# Side-chain edits in a minibinder against SecB

Target, preprotein translocase subunit SecB from Faecalibacterium: MTKCCWLVKESGAKMDLNSKKSGFRFSNPELVHLEYETNQSFCEESEIQLRINLSTDVKPYEGKSKAEVILTITLGGKTEKDPFYLEASEQATFDWSGSQFSDEVLESLLSKNAPSLLLSYLRPIVASSTNWSRYGSYNIPFIDFTKAVKESD

Starting binder, 66 residues: GEPPYSPRDVAIDYYRDQLAMAKLKPKPDAPLPMMRPSPDGEADVIIGPKPVIVRILEDALAELEQ

A model of the two together, with the target as the first chain:
């Protein structure tokens, strides 16, 4: 029941706004994976620095204007230097049947805008899950999806 | 604890992130797509130059944050 919360009036901007009915459709975002485990052997000797990693998996449906998008966040890790490990995945399908986007625009929508939407659903889940730990609630910061997520190779 | 997240808080977070990403774009004239979700699981896609997209996002946030 998210009526009215997303509603925004049309502005005076005139750039191609007449085609608003030809956008995306998305399924209700769903938490499809959640794992959380504390490191009971962790000894706090300095400031806690949590590694944050994100990955996006975009799976287009063959022959259709439709794709599954899964955003996975990982916080911390399972090494002796990590206070905890949290992994969570949010999923939705996106459908642009009846719309025509250039390949560049479609890639941007699926690799940037769609994961951004899923991240906004993950934030309350991560905050709530970590709130029960002795480290307090973790709020996911701004994530710039326009840049490659730095992961060590 | 903290009050539960509402659908409005999700929307505010989304638009804040979109605005931050739009402001990071270095070329103001290049077309920038923006996805504007609706309650029924539909989203409008608006494509325009950075100043137009930034204004639309700012207006959305102002309405949601009232």

The binder's first helix lay along a target helix bearing Ser116, Leu117, Ser120 and Arg123, and reached a target loop at Phe142. Its two strands met the target strand at Phe24 and Arg25 and the helical surface around Val105 and Leu109.

All structures and outcomes came from prediction, and none was measured in a laboratory. Each design was made by editing the template, meaning the best binder up to that point, and was compared with it.

## Design 1: S6F and I46F

Neither binder Ser6, in the opening loop, nor Ile46, in the second strand, had a steady target contact. With S6F and I46F, predicted binding went up sharply, and this design became the template.

The pose shifted. Phe6 packed against target Leu117 and Tyr121, while Phe46 only grazed target Cys5. Covering that hydrophobic patch with an aromatic ring was a plausible source of the gain, although neither edit was tested alone.

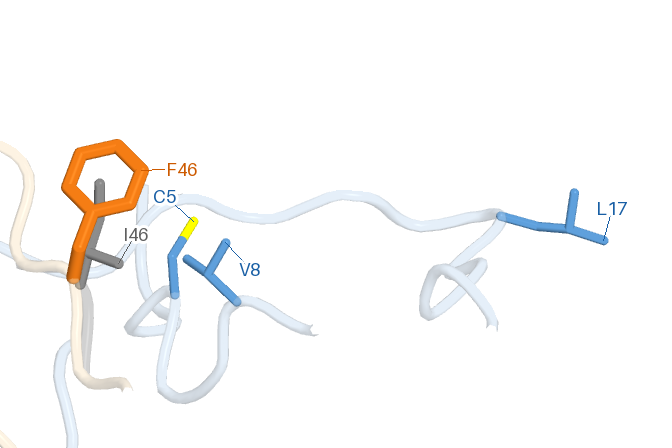
I46F near target Cys5, Val8 and Leu17, with the old side chain in gray, the new one in orange and target residues in blue. The close-ups each come from a single predicted structure, whose polar contacts are dashed; the text goes by what most predictions agree on, which may be fewer bonds.

## Design 2: M35F and V52E

Binder Met35, in the first strand, lay against target Phe24, Phe94, Asn113 and Leu117. Val52, in the second helix, had no steady partner. With M35F and V52E, the binder likely ranked above the template, and both edits were carried forward.

Phe35 lost target Phe94 but added Leu109 and Ala114, suggesting that a rigid ring suited this largely nonpolar pocket. Glu52 packed on target Trp6 and hydrogen-bonded to it, and the backbone of binder Pro33 gained a hydrogen bond to target Asn113. Either edit could have contributed.

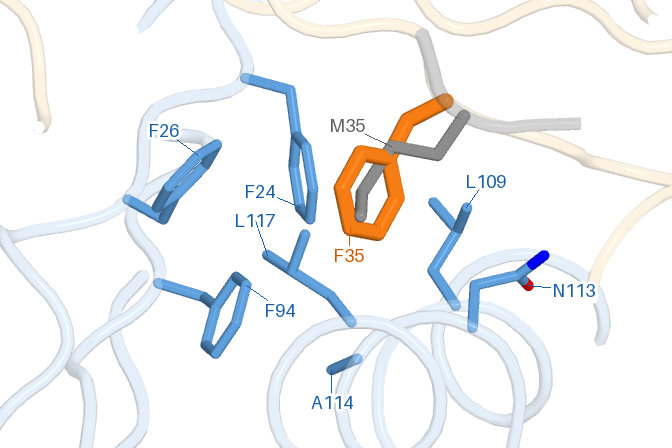
M35F among target Phe24, Phe94, Leu109, Asn113, Ala114 and Leu117.

## Design 3: R8K and D13G

In the binder's first helix, Arg8 had no steady contact and Asp13 rested on target Ser120 and Arg123. With R8K and D13G, computed affinity stayed about where it was, and the template was kept.

Lys8 preserved the charge and also found no partner. Gly13 hardly reached the target, while binder Val10 gained a backbone hydrogen bond to target Ser120. The Asp13 side chain appeared dispensable.

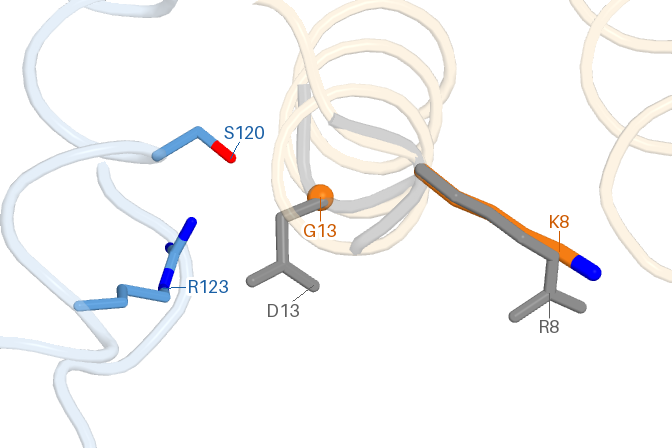
D13G and R8K, shown with target Ser120 and Arg123.

## Design 4: D13G and R36F

The edit at binder Asp13, beside target Ser120 and Arg123, was paired with one at Arg36, a first-strand residue without steady contacts. With D13G and R36F, predicted binding went down, and neither edit was retained.

Phe36 found no partner, the pose moved, and binder Pro33 lost its contacts with target Leu109 and Asn113. Since D13G had been tolerated in design 3, R36F was the likelier cause, perhaps through an indirect effect on the strand.

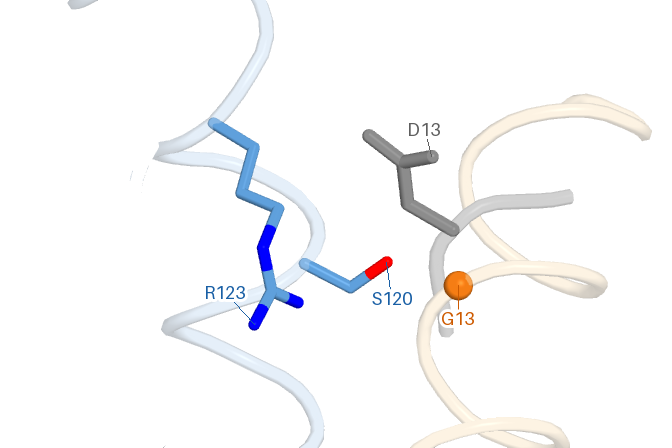
D13G beside target Ser120 and Arg123.

## Design 5: M34Q and I47V

Binder Met34, in the first strand, brushed target Leu109 and Asn113, and Ile47, in the second, packed on target Val105. With M34Q and I47V, the binder was expected to rank below the template.

Val47 still reached Val105, and Gln34 hydrogen-bonded to Asn113. However, binder Pro33 lost its own bond to Asn113, and Phe35 lost target Ala114 and Leu117. The new polar contact may have come at the expense of neighboring packing.

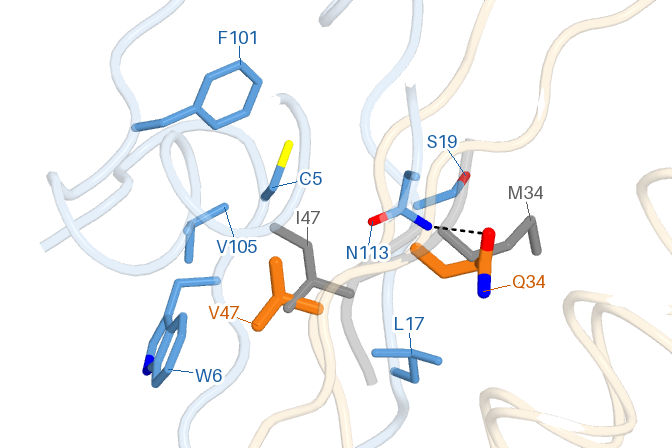
I47V and M34Q, with target Phe101, Val105 and Asn113 among the residues drawn.

## Design 6: L24E and I56E

Binder Leu24, at the end of the first helix, packed on target Phe142 and Asp144. Ile56, in the second helix, had no steady contact in the template. With L24E and I56E, modelled affinity fell steeply.

Glu24 gave up the packing and placed a negative charge near Asp144, a probable source of repulsion. Glu56 made no steady contact, but might have disturbed the binder's own fold.

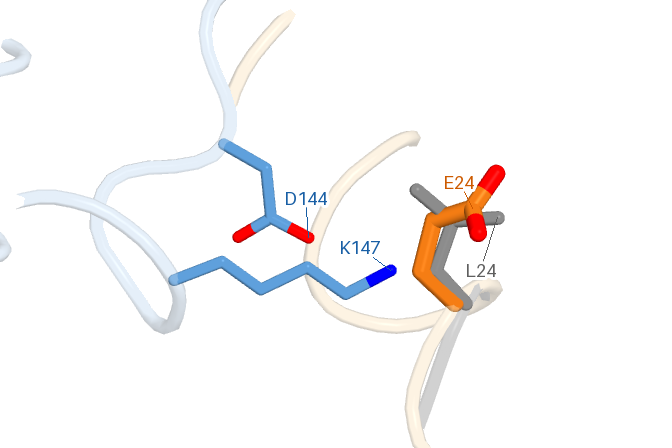
L24E near target Asp144 and Lys147, with the old binder laid onto the new pose.

## Design 7: P7D and I56E

Neither binder Pro7, just before the first helix, nor Ile56 touched the target steadily in the template. With P7D and I56E, predicted binding dropped sharply.

Neither new acid found a partner. The pose shifted, and binder Pro4 and Tyr5 lost their contacts around target Phe26 and Asn28. Removing proline may have loosened the loop, although I56E, shared with design 6, was also suspect.

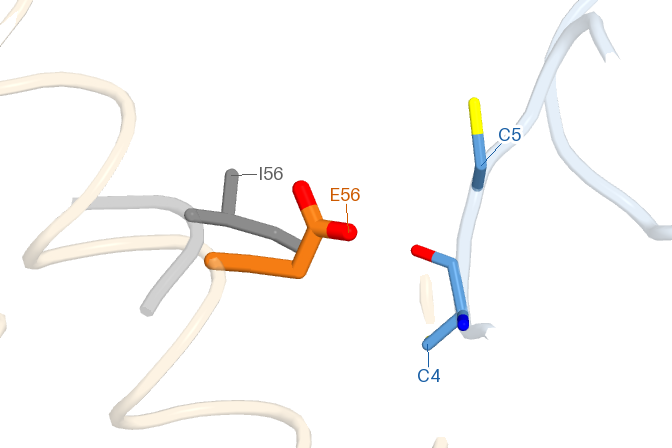
I56E near target Cys4 and Cys5.

## Design 8: I47W and E52V

Binder Ile47 packed on target Val105, and Glu52 was hydrogen-bonded to target Trp6. With I47W and E52V, the binder likely ranked far below the template.

No reliable pose emerged, so new contacts could not be assigned. Valine at position 52 had been compatible with earlier poses, which suggested that tryptophan was too bulky for position 47. Losing the Trp6 bond may have added to the cost.

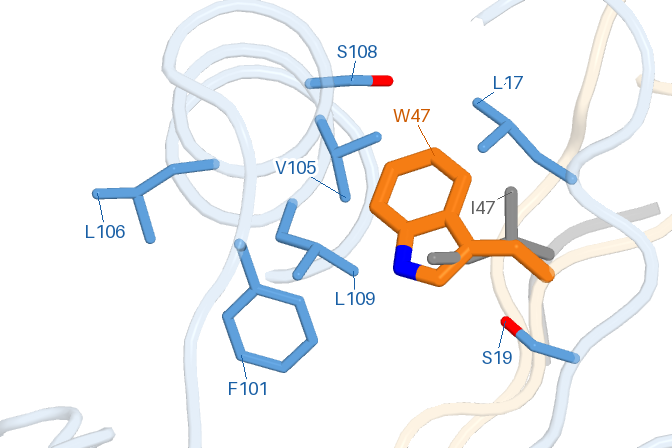
I47W among target Phe101, Val105 and Leu109, with the variant laid onto the template's pose.

## Design 9: D17A and F46N

Binder Asp17, in the first helix, formed a salt bridge with target Arg123 and packed on Phe142. In the second strand, Phe46 had come to rest on target Lys20. With D17A and F46N, computed affinity fell by a large margin.

Ala17 only skimmed target Ser116 and Phe142, Asn46 had no steady contact, and the pose shifted. Both the lost charge pair and the lost aromatic packing probably mattered.

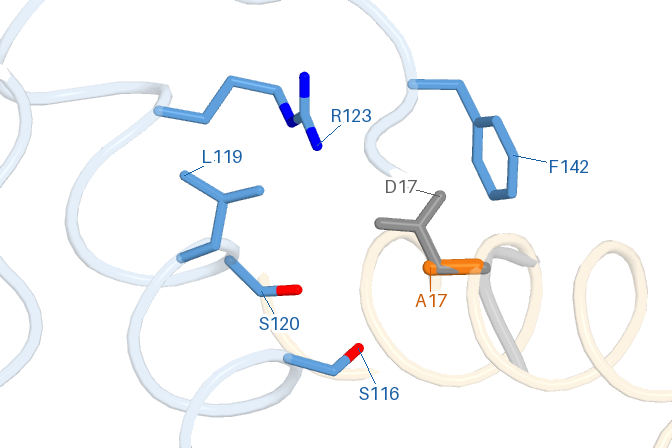
D17A near target Ser116, Arg123 and Phe142.

## Design 10: V10F and D13N

In the first helix, binder Val10 packed on target Ser120 and Tyr121, and Asp13 on Ser120 and Arg123. With V10F and D13N, predicted binding was essentially unchanged, and the template stayed in place.

In a shifted pose, Phe10 kept valine's partners, reached target Pro124 and made a backbone hydrogen bond to Ser120. Asn13 made only glancing contact. Position 10 seemed to have room for a larger hydrophobic group, without net benefit in this pairing.

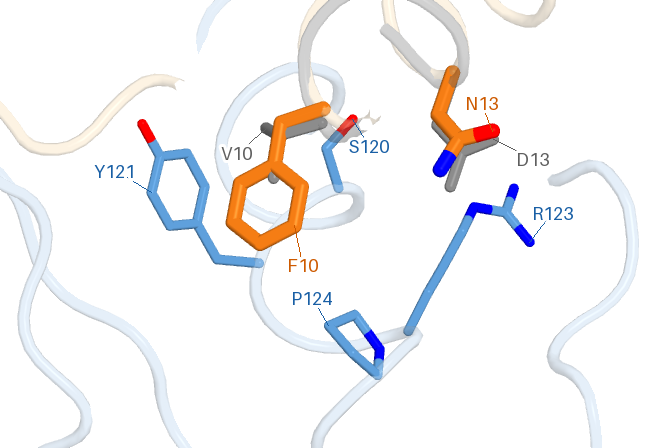
V10F and D13N beside target Ser120, Tyr121, Arg123 and Pro124.

## Design 11: I47M and G48Y

Binder Ile47 lay on target Val105, while Gly48, next along the strand, had no steady contact. With I47M and G48Y, the binder was predicted to rank far below the template.

The placement was too uncertain to assign contacts. Tyrosine may have crowded the strand's end or disfavored a backbone shape open to glycine, and flexible methionine may have fitted less well than isoleucine.

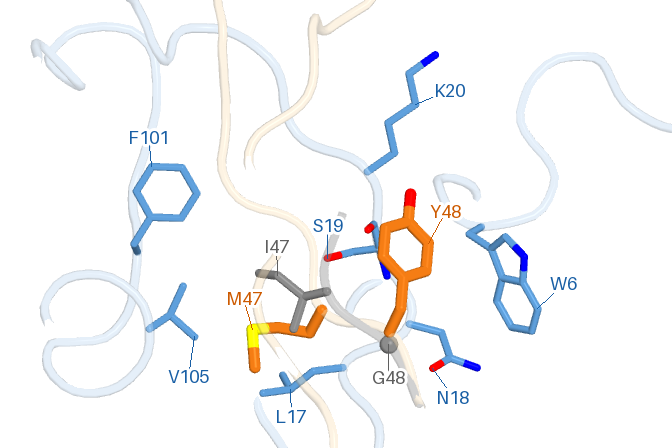
I47M and G48Y near target Ser19, Phe101 and Val105, with the variant laid onto the template's pose.

## Design 12: P4D and E52N

Binder Pro4, in the opening loop, packed on target Phe26 and Asn28, and Glu52 engaged target Trp6. With P4D and E52N, expected affinity fell steeply.

The prediction gave no dependable pose. Aspartate was probably a poor substitute for a nonpolar ring against Phe26, and the shorter, neutral asparagine may have been unable to hold Trp6.

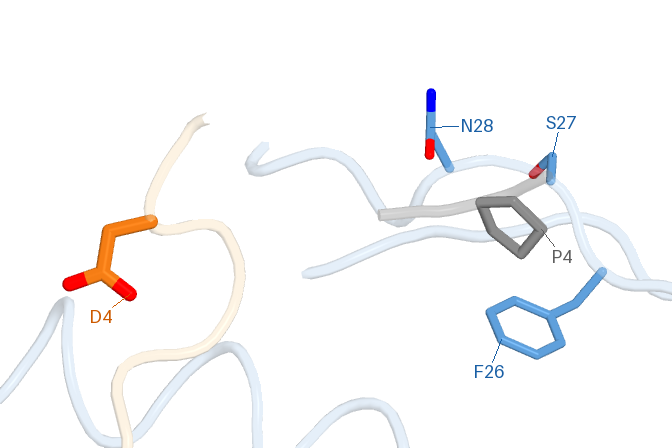
P4D near target Phe26, Ser27 and Asn28, with the variant laid onto the template's pose.

## Design 13: V10N and M34Q

Binder Val10 covered target Ser120 and Tyr121, and Met34 lightly touched target Leu109 and Asn113. With V10N and M34Q, modelled binding weakened greatly.

Asn10 hydrogen-bonded to the Ser120 backbone but lost Tyr121. Gln34 again bonded to Asn113, while binder Pro33 lost that partner. Alongside the tolerated Phe10, this suggested a hydrophobic preference at position 10, though M34Q may have shared the cost.

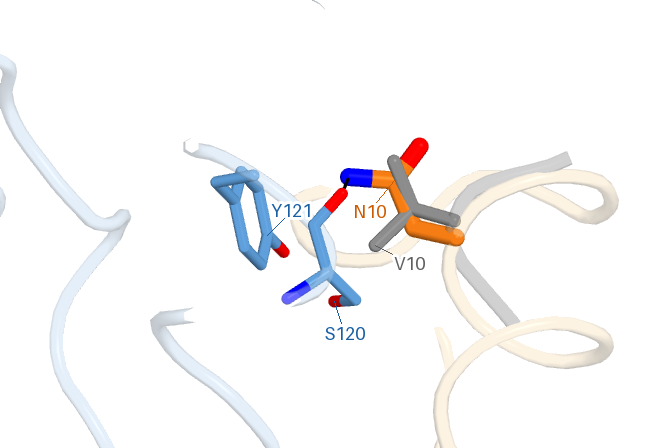
V10N beside target Ser120 and Tyr121.

## Design 14: Y14N and R55K

Binder Tyr14, midway along the first helix, packed on target Ser116 and Leu117 and had a backbone hydrogen bond to Ser120. Arg55, in the second helix, grazed target Trp6. With Y14N and R55K, the binder likely ranked far below the template.

Asn14 kept Leu117 and Ser120 but lost Ser116, and binder Gln18 lost its hydrogen bonds to target Asn113 and Ser116. Lys55 had no steady contact. Removal of the central aromatic ring seemed a likelier cause than the conservative R55K.

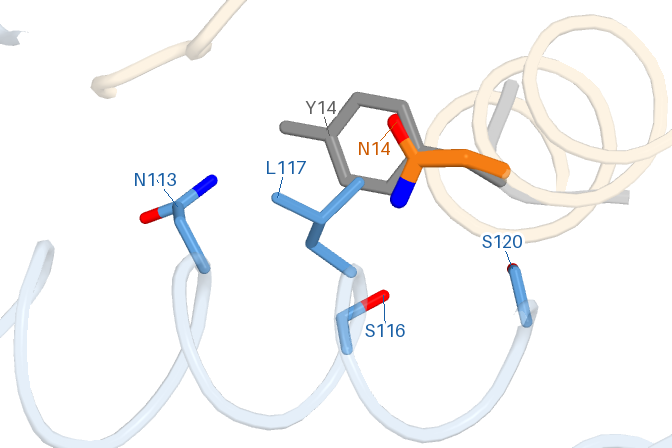
Y14N near target Asn113, Ser116, Leu117 and Ser120.

## Design 15: D17N and E42R

Binder Asp17 formed a salt bridge with target Arg123, and Glu42, in the second strand, formed one with target Arg25. With D17N and E42R, predicted affinity fell.

Both bridges disappeared. Asn17 still packed on target Phe142, and Arg42 still lay against Arg25, now with a like charge. Poorer charge matching was the probable explanation, though the two sites could not be separated.

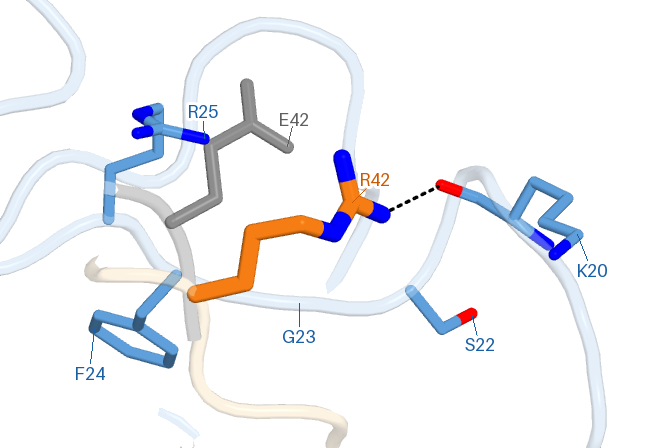
E42R beside the target segment from Lys20 to Arg25.

## Design 16: P49K and E52H

Binder Pro49, in the loop before the second helix, had no steady contact, whereas Glu52 packed on and hydrogen-bonded to target Trp6. With P49K and E52H, computed binding went down sharply.

Neither new residue held the target. Every replacement of Glu52 had accompanied a large predicted loss, consistent with a useful Trp6 contact, but each came with another edit. Here, losing proline could also have loosened the loop.

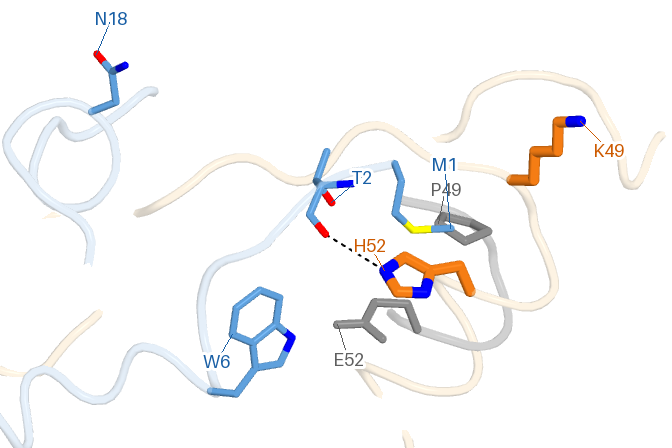
E52H and P49K near target Met1, Thr2, Trp6 and Asn18.

## Design 17: M21E and D44E

Binder Met21, in the first helix, packed on target Phe142 and Phe145, and Asp44, in the second strand, on target Lys20. With M21E and D44E, the binder was expected to rank far below the template.

Glu21 touched target Phe142 and Thr146 but lost Phe145 and sat near Asp144. Glu44 moved to target Lys21. As in design 6, an acid beside this aromatic, negatively charged loop was the likely liability.

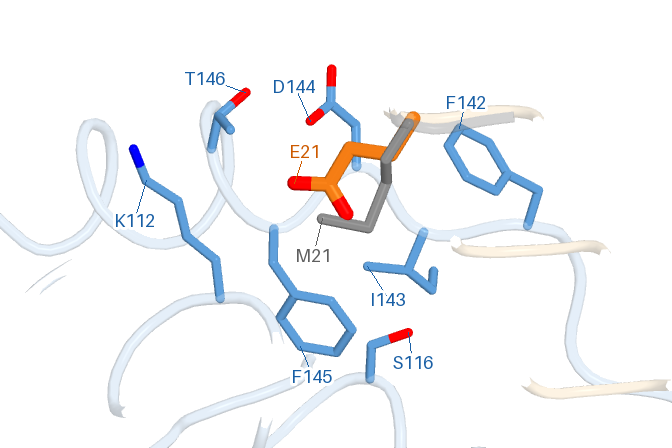
M21E near target Phe142, Asp144, Phe145 and Thr146.

## The best design and the target's preferences

Design 2 was the best overall. It carried S6F, M35F, I46F and V52E, was predicted to bind far better than the starting binder, and had a confidently modelled interface.

Final binder: GEPPYFPRDVAIDYYRDQLAMAKLKPKPDAPLPMFRPSPDGEADVFIGPKPEIVRILEDALAELEQ

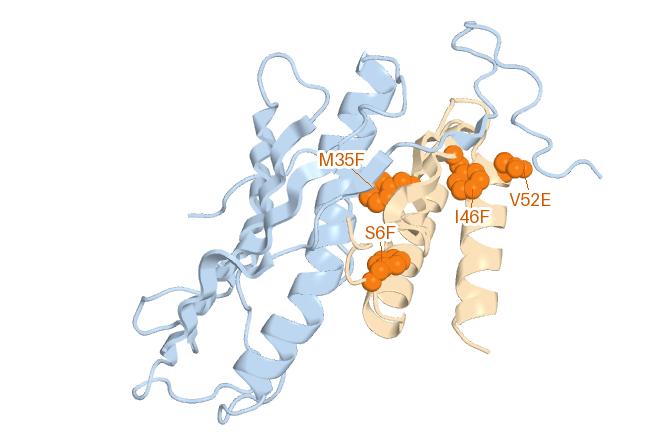
The final complex, with the target in pale blue, the binder in pale orange and the side chains that differ from the start as orange spheres.

Because edits came in pairs, preferences at single positions remained inferences. The predictions favored hydrophobic cover along the target helix, with binder Phe6 and Tyr14 on Leu117 and valine or phenylalanine at position 10 on Tyr121. Nonpolar Met21 and Leu24 suited the target's Phe142 loop, and Pro4 suited target Phe26. In the binder's strands, the favored residues were Phe35 between target Phe24 and Leu117, Phe46 on target Lys20, and Ile47 on target Val105.

The predictions also favored acids with specific partners: binder Asp17 with target Arg123, Glu42 with target Arg25, and Glu52 with target Trp6. Binder positions 8 and 13 tolerated the changes tried.

They disfavored acids near target Asp144, a positive charge facing target Arg25, extra bulk at binder positions 47 and 48, and polar replacements for hydrophobic packing, even when a hydrogen bond was gained. Designs that changed binder Pro7, Arg36, Pro49 or Ile56 also ranked lower, so a lack of target contact did not make a position safe to edit.